# Designing a minibinder for a STAS domain

A tryptophan sits on one of the target's strands, in a site that also holds a methionine, valines and aspartates. The target is a STAS domain-containing protein from Planctomycetaceae, and its partner here is a helical minibinder of 81 residues. Every structure and outcome below is a computed view of the interface, not a laboratory measurement.

Target sequence: MTLQRRFKRMVIDVMGDVHVLHMGSMEIWDGADLALLREALALLIEREGCRSIVVDMQFVKYIPSGFFGMLFDWHEKRDVAFALTPPQPNVQRMLWFQQFFRFATDHGWYELNAVGRDMHTSPAGYVASEVLVEEEV

Starting binder: SLIREAKAVLLEEAAKNPASRPRLIYVYVQLRRVVLRRAANDPDPARRASQYRFLRKIRRAANRAIRNGDFGIEAVIRELQ

The two are predicted to dock like this:
Amino acid sequence: MTLQRRFKRMVIDVMGDVHVLHMGSMEIWDGADLALLREALALLIEREGCRSIVVDMQFVKYIPSGFFGMLFDWHEKRDVAFALTPPQPNVQRMLWFQQFFRFATDHGWYELNAVGRDMHTSPAGYVASEVLVEEEV
Amino acid sequence: SLIREAKAVLLEEAAKNPASRPRLIYVYVQLRRVVLRRAANDPDPARRASQYRFLRKIRRAANRAIRNGDFGIEAVIRELQ
């Protein structure tokens, strides 16, 4: 039994109370792609109540700035802690990233820290999410 | 090798602090990146399938350690070997 789910081309790993959303190998994202990402995050946050999310964007070379806006909205409105795997250089140069994300040396990723919120790292009890999806290549 | 580096980090964290799950997740994400890159570059379907099975073993070992609140470092290391 695996703790992995698929949503379109994205894969979600459930790792304690942290959900890791893998954006996959696609390097260039447009508005339609961002809409699919929004749906995946909405499932996690609004339907399943997840509050600690790591976005694995390590293959992404371009994404519209609306990506950051929607993370910030959930951070402010739903108390979601977001972290990003270290982004590609073009993404790191974006104003939103530079303004609101700080490298967390103890974790090896960048955290959204608009109000000093840390990623939730407490040991988790049983995770009630039931996703048994084989990873496809 | 990233795998050897990942093992060293896991051993150090397991010795120090049971609340080090975020670092284990980061290490897992980096191992996933390496394995997927190797699979993408390998033309042999059987070798690609073997690499995906290895990644599943890493994920299961990491999740077991996280779920137990104890970095069962030996269990994770066994899955990596």

All edits are to the binder. Each variant is made from, and compared with, the parent sequence, meaning the best design so far.

## Variant 1

L36 lies in helix 2 of the starting binder, which has no reliable placement on the target. Is L36→I predicted to be affinity-enhancing, affinity-reducing or neutral?

Prediction: Neutral. The placement stays uncertain, and the edit is not kept.

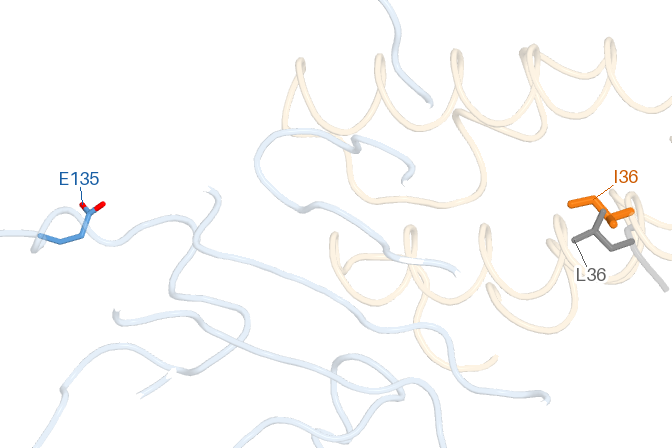
L36→I near target E135, with the old side chain gray, the new one orange and the target blue. Only one of the repeated predictions is pictured each time, with dashes for its possible hydrogen bonds; the text follows the consensus of the predictions, so the two can differ.

## Variant 2

R32, also in helix 2, has no assignable contacts. Should R32→I be expected to bind worse than the parent sequence?

Prediction: Yes, worse. Neither design docks convincingly, so contacts cannot explain why.

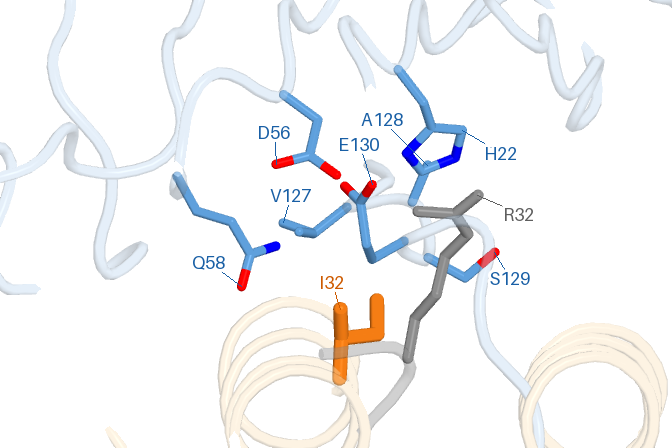
R32→I with target residues including H22, D56 and Q58.

## Variant 3

R32→Y + R60→V removes positive charges from helices 2 and 3, neither with a known partner. Does it give better predicted affinity?

Prediction: No, poorer affinity. No clear binding mode emerges, and this variant cannot separate the two edits.

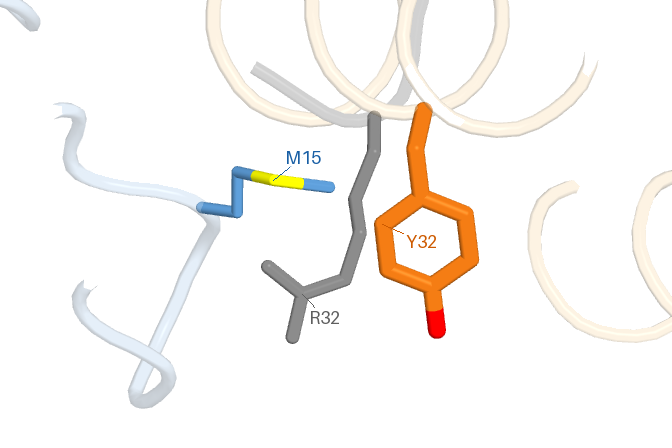
R32→Y near target M15, with the old binder laid onto the new pose.

## Variant 4

I25→H puts a polar ring in place of a helix 2 hydrophobic side chain whose contacts are uncertain. Is it deleterious to modelled binding?

Prediction: Yes, deleterious. Lost hydrophobic surface may matter, but no dependable structure confirms this.

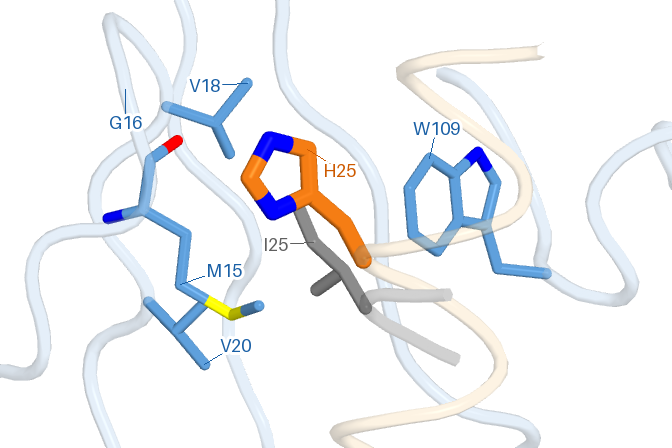
I25→H with target M15, V18, V20 and W109.

## Variant 5

R32→Y now comes alone, replacing an arginine with undefined contacts. Does it enhance, reduce or preserve computed affinity?

Prediction: It reduces affinity. Docking is unresolved, but the tyrosine is unfavorable even without R60→V.

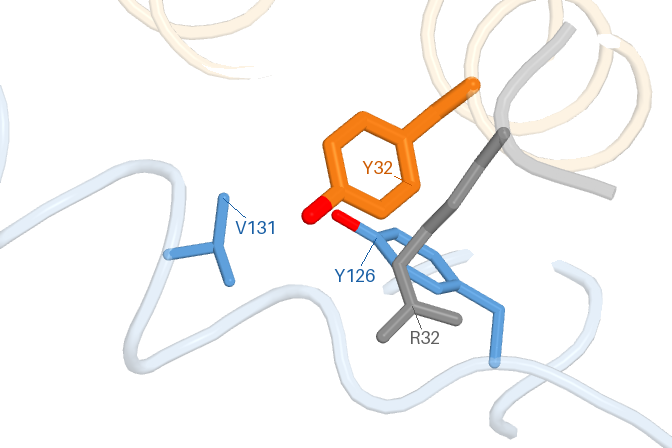
R32→Y near target Y126 and V131, with the old binder overlaid on the new pose.

## Variant 6

Q30→V swaps a helix 2 amide with no established partner for a small branched side chain. Should we expect worse binding?

Prediction: No, about the same. The complex remains ill-defined, and the parent sequence stands.

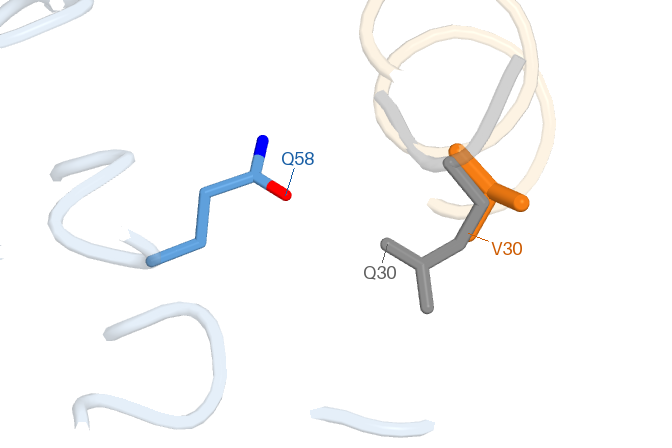
Q30→V beside target Q58.

## Variant 7

R32→S trades the long arginine, its partners unknown, for a short hydroxyl side chain. Does predicted affinity improve?

Prediction: No, it is poorer. A small polar residue also fails to substitute for arginine, with no trustworthy contacts to say why.

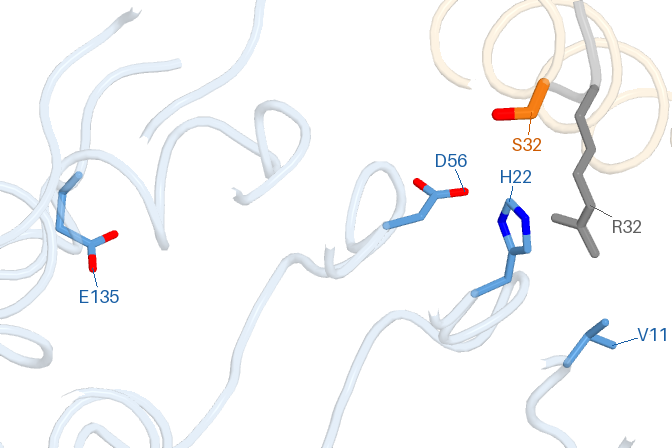
R32→S with target V11, H22, D56 and E135.

## Variant 8

R59→E reverses a charge in helix 3, where contacts are undetermined. Is it deleterious to predicted binding?

Prediction: Yes, deleterious. Repulsion from the site's aspartates is conceivable, but only a guess without a settled complex.

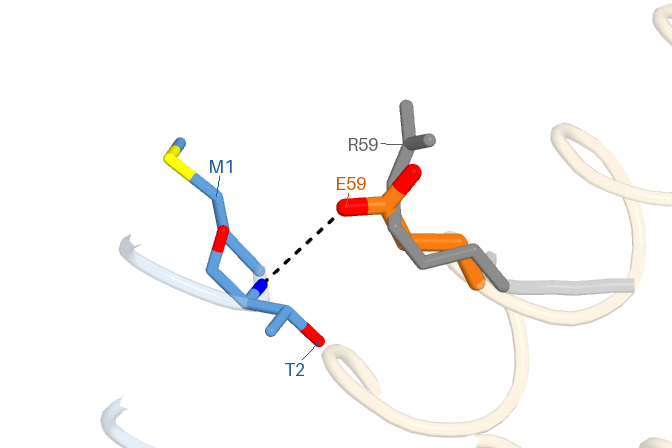
R59→E near target M1 and T2, with the old binder overlaid on the new pose.

## Variant 9

R32→F puts a nonpolar ring in place of the same helix 2 arginine. Is it modelled as affinity-enhancing, affinity-reducing or neutral?

Prediction: Affinity-reducing. The geometry is again doubtful, though losses with four different replacements suggest that arginine's charge or reach matters.

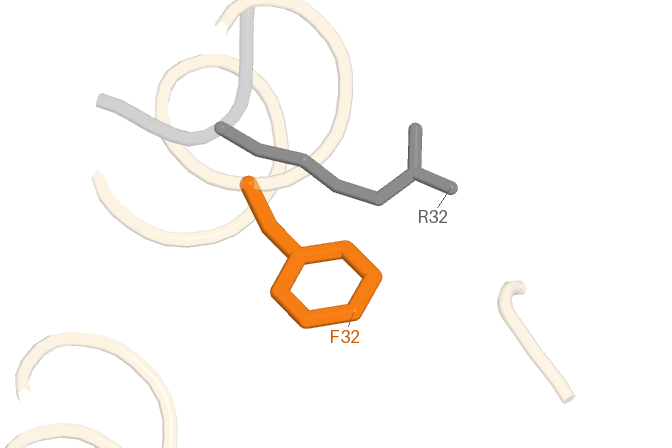
R32→F, with the old binder overlaid on the new pose and no target residue close enough to draw.

## Variant 10

V29→K adds a long, charged side chain at a helix 2 position with no defined neighbors on the target. Should it be expected to bind worse?

Prediction: Yes, worse, with no credible interface to explain it. The starting binder remains the parent sequence.

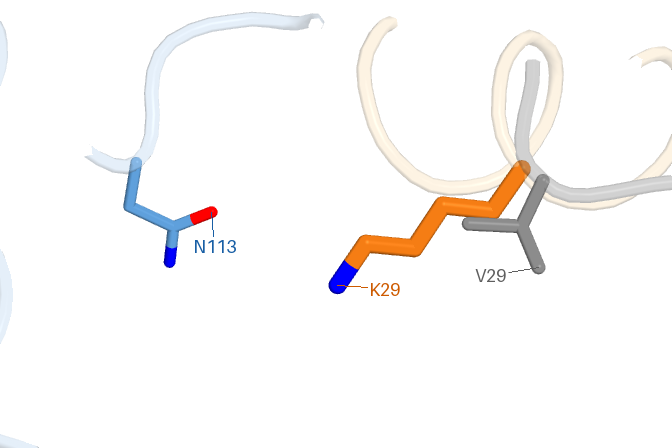
V29→K near target N113, with the old binder overlaid on the new pose.

## Variant 11

N63→Q adds one methylene to a helix 3 amide that has no assignable contacts. Does it give better predicted affinity?

Prediction: Yes, better affinity. The binder now takes a definite position, with Q63 hydrogen-bonding to the backbone of target L3 and V14 and resting against L3 and M15. The extra length probably brings the amide within reach of that backbone. N63→Q is carried forward.

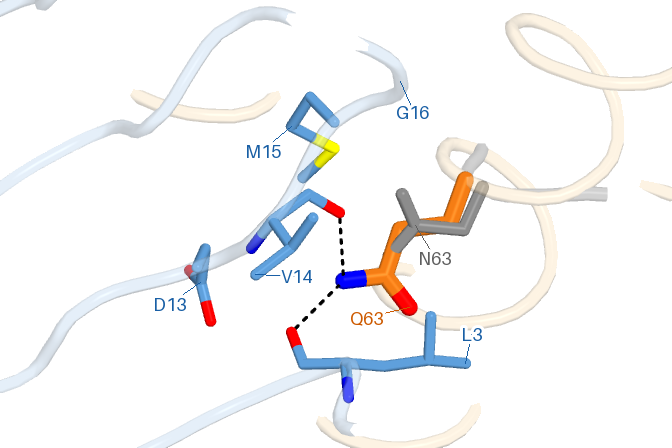
N63→Q with target L3, D13, V14, M15 and G16.

## Variant 12

In the new parent sequence, R59 lies against target Q4. Is R59→I deleterious to modelled binding?

Prediction: Yes, deleterious. I59 finds no lasting partner, and the binder shifts. Its K7 gains a salt bridge with target D13 and its L11 meets target M15, but Q63 loses its hydrogen bond to target V14 and its packing on L3 and M15. The gains apparently do not repay those losses.

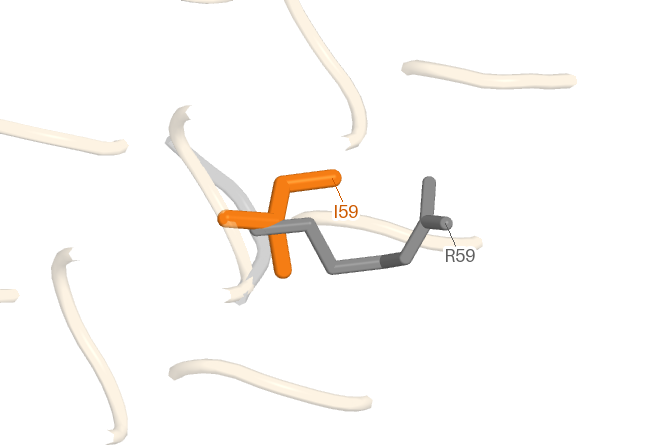
R59→I, with the old binder overlaid on the new pose and no target residue close enough to draw.

## Variant 13

I25 nestles among target M15, V18 and W109, while R59 touches target Q4. Does I25→A + R59→K enhance, reduce or preserve computed affinity?

Prediction: It reduces affinity sharply, and the binder no longer docks reliably. Alanine is probably too small for the hydrophobic patch, though the lysine may also contribute.

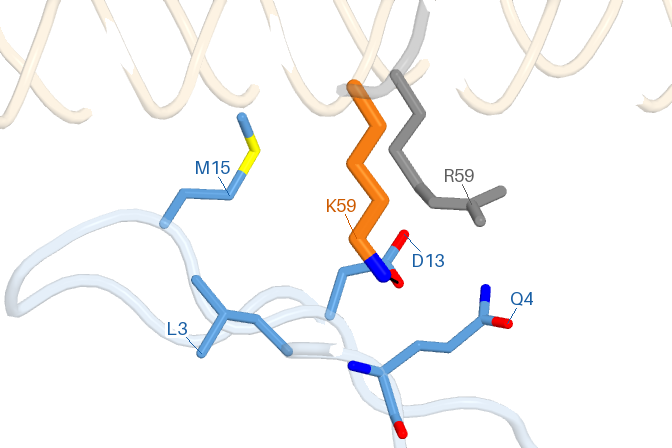
R59→K with target L3, Q4, D13 and M15.

## Variant 14

In helix 2, Q30 grazes target Q58, while R33 hydrogen-bonds to Q58 and leans on both it and target F59. Should Q30→R + R33→G be expected to bind worse?

Prediction: No, it should bind far better. R30 holds no steady contact, and G33 only brushes target Q58 and F59. The gains appear elsewhere: binder R37 and the V29 backbone hydrogen-bond to Q58, and binder N17 meets target D106. Removing a bulky side chain may let the helix settle more favorably, but neither edit is tested alone. Both are carried forward.

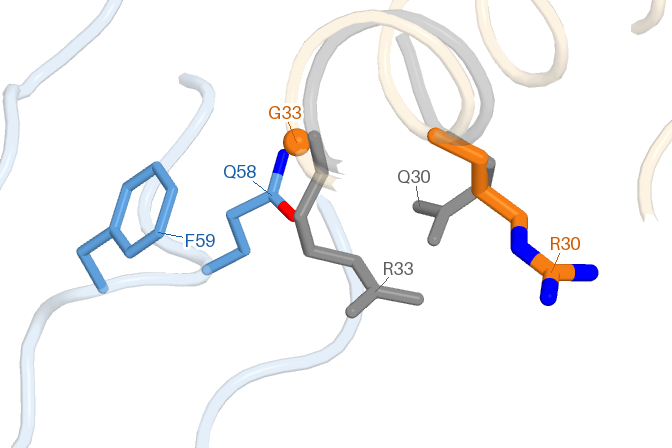
Q30→R + R33→G beside target Q58 and F59.

## Variant 15

R37, in helix 2, hydrogen-bonds to target Q58 and rests on F59, while binder R59 now forms a salt bridge with target D13. Does R37→V + R59→L improve predicted affinity?

Prediction: No, it is far poorer. V37 keeps only the contact with F59, and L59 has no stable partner. Binder K7 engages target D13, V14 and M15, but Q63 lets go of V14 and M15, and N17 leaves target D106. The inability of hydrocarbon side chains to make the arginines' polar bonds is a likely cause.

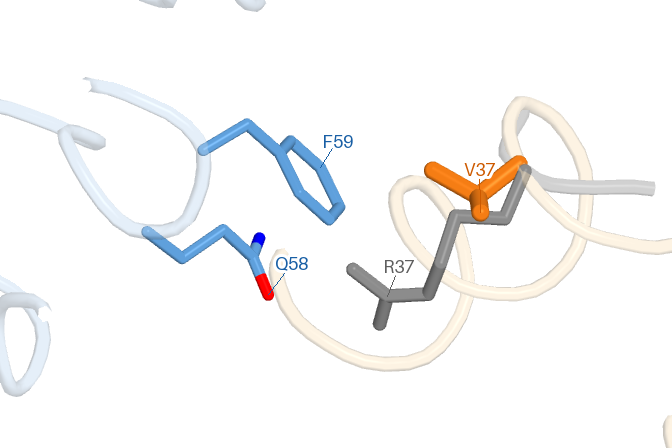
R37→V beside target Q58 and F59.

## Variant 16

R37 engages target Q58 and F59, and I66 in helix 3 sits against target M15. Is R37→M + I66→E deleterious to modelled binding?

Prediction: Yes, severely. M37 reaches F59 but lacks the hydrogen bond, and E66 makes no consistent contact. The binder moves, losing the salt bridge from its R21 to target D17. A carboxylate probably suits the methionine poorly, although either edit could be responsible.

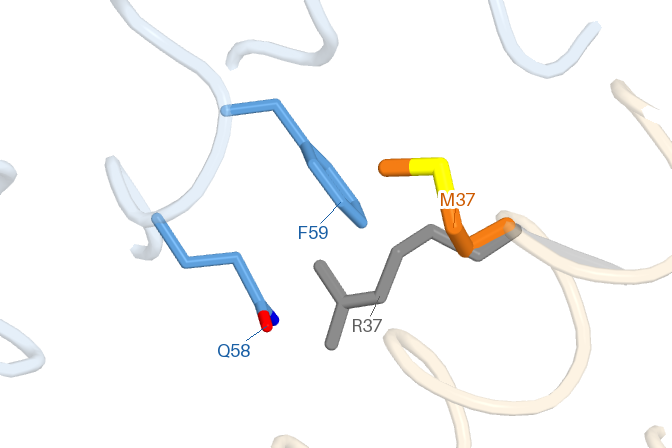
R37→M beside target Q58 and F59.

## Variant 17

Binder loop residue S20 skims target D106 and H107, while R32 lies against target H22 and hydrogen-bonds to it. Is S20→M + R32→F predicted to be affinity-enhancing, affinity-reducing or neutral?

Prediction: Strongly affinity-reducing. The defined binding mode disappears. Phenylalanine cannot supply arginine's hydrogen bond, which fits the earlier losses at this position, but the share due to M20 is unknown.

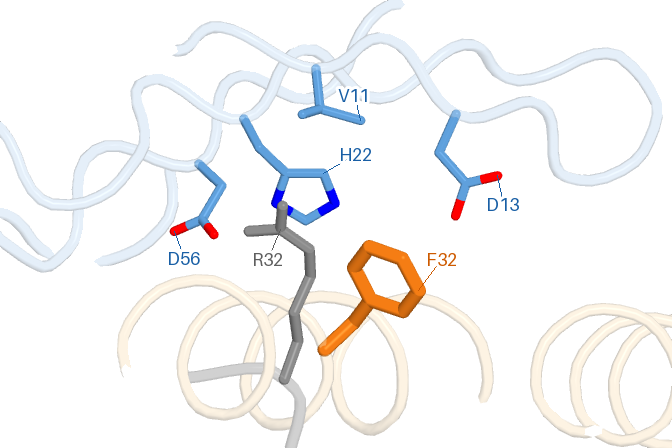
R32→F with target V11, D13, H22 and D56.

## Variant 18

In helix 2, R23 scarcely reaches target D106 and H107. V29 fits against target D56 and T85, and its backbone bonds to Q58. Should we expect R23→A + V29→A to bind worse?

Prediction: Yes, worse. The binder shifts, with A23 touching target H107 and W109 and bonding backbone to backbone with H107. A29 keeps target D56 and Q58, while T85 passes to binder Y26. However, binder N17, R21 and P22 lose their contacts with target D106, D17 and W109, respectively, which plausibly outweighs the gains.

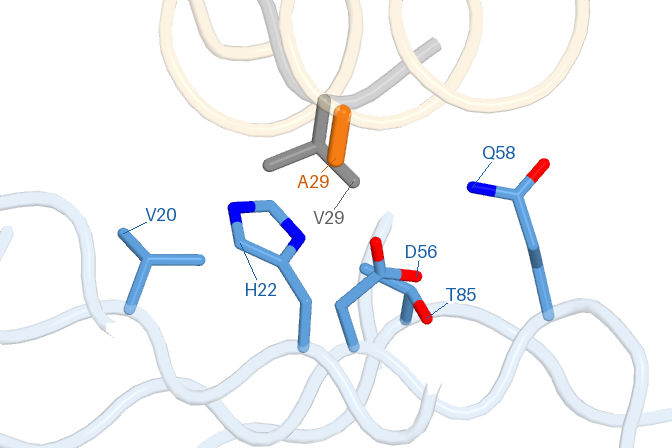
V29→A with target V20, H22, D56, Q58 and T85.

## Variant 19

I25 spans target M15, V18 and W109, and R37 holds target Q58 and F59. Does I25→V + R37→V give better predicted affinity?

Prediction: No, poorer affinity. V25 reaches only W109, V37 only F59, and binder N17 leaves target D106. Reduced hydrophobic packing and the missing hydrogen bond may both contribute.

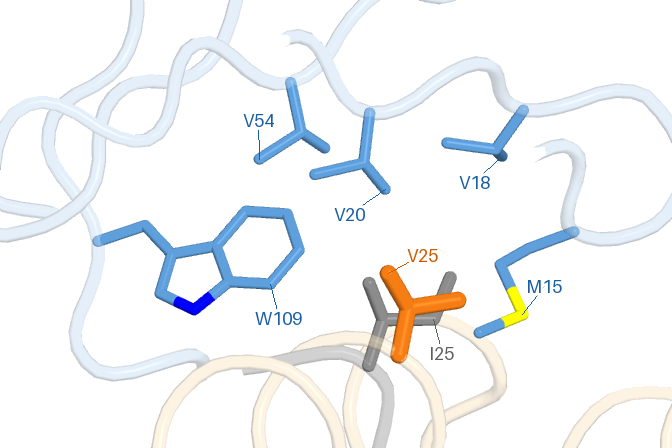
I25→V with target M15, V18, V20, V54 and W109.

## What the target wants

The best design is variant 14, which carries Q30→R + R33→G + N63→Q. It has a confidently modelled interface and is predicted to bind far better than the starting binder.

Final binder: SLIREAKAVLLEEAAKNPASRPRLIYVYVRLRGVVLRRAANDPDPARRASQYRFLRKIRRAAQRAIRNGDFGIEAVIRELQ

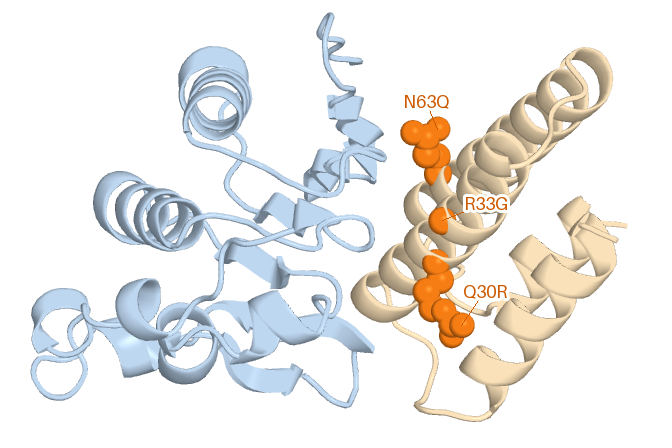
The final complex, with the target pale blue, the binder pale orange and side chains that differ from the start as orange spheres.

The predictions favor a hydrophobic face on helix 2 laid over the target's strands. Binder P22, I25 and Y26 gather around target W109, with isoleucine large enough to reach M15 and V18 as well. Binder V29 fits against target D56 and T85, and L36 against target F59. From helix 3, A62 and I66 add nonpolar cover for target M15.

Around this center, they favor polar side chains with reach. Binder R21 and R59 form salt bridges with target D17 and D13. Binder Y28, R32 and R37 hydrogen-bond to target D13, H22 and Q58, respectively, while N17 and Q63 bond to the target backbone at T105 and V14. Several of these positions are never edited, so their roles rest on the modelled structure alone. Next to target Q58 and F59, glycine at binder position 33 is favored, at least when paired with R30.

The predictions argue against replacing binder R32 or R59, or placing histidine at 25 or lysine at 29. On the less direct evidence of paired edits, they also disfavor shrinking I25 or V29, making position 37 hydrophobic, and putting an acid at 66. New contacts in one place do not ensure better predicted binding when established ones are lost elsewhere.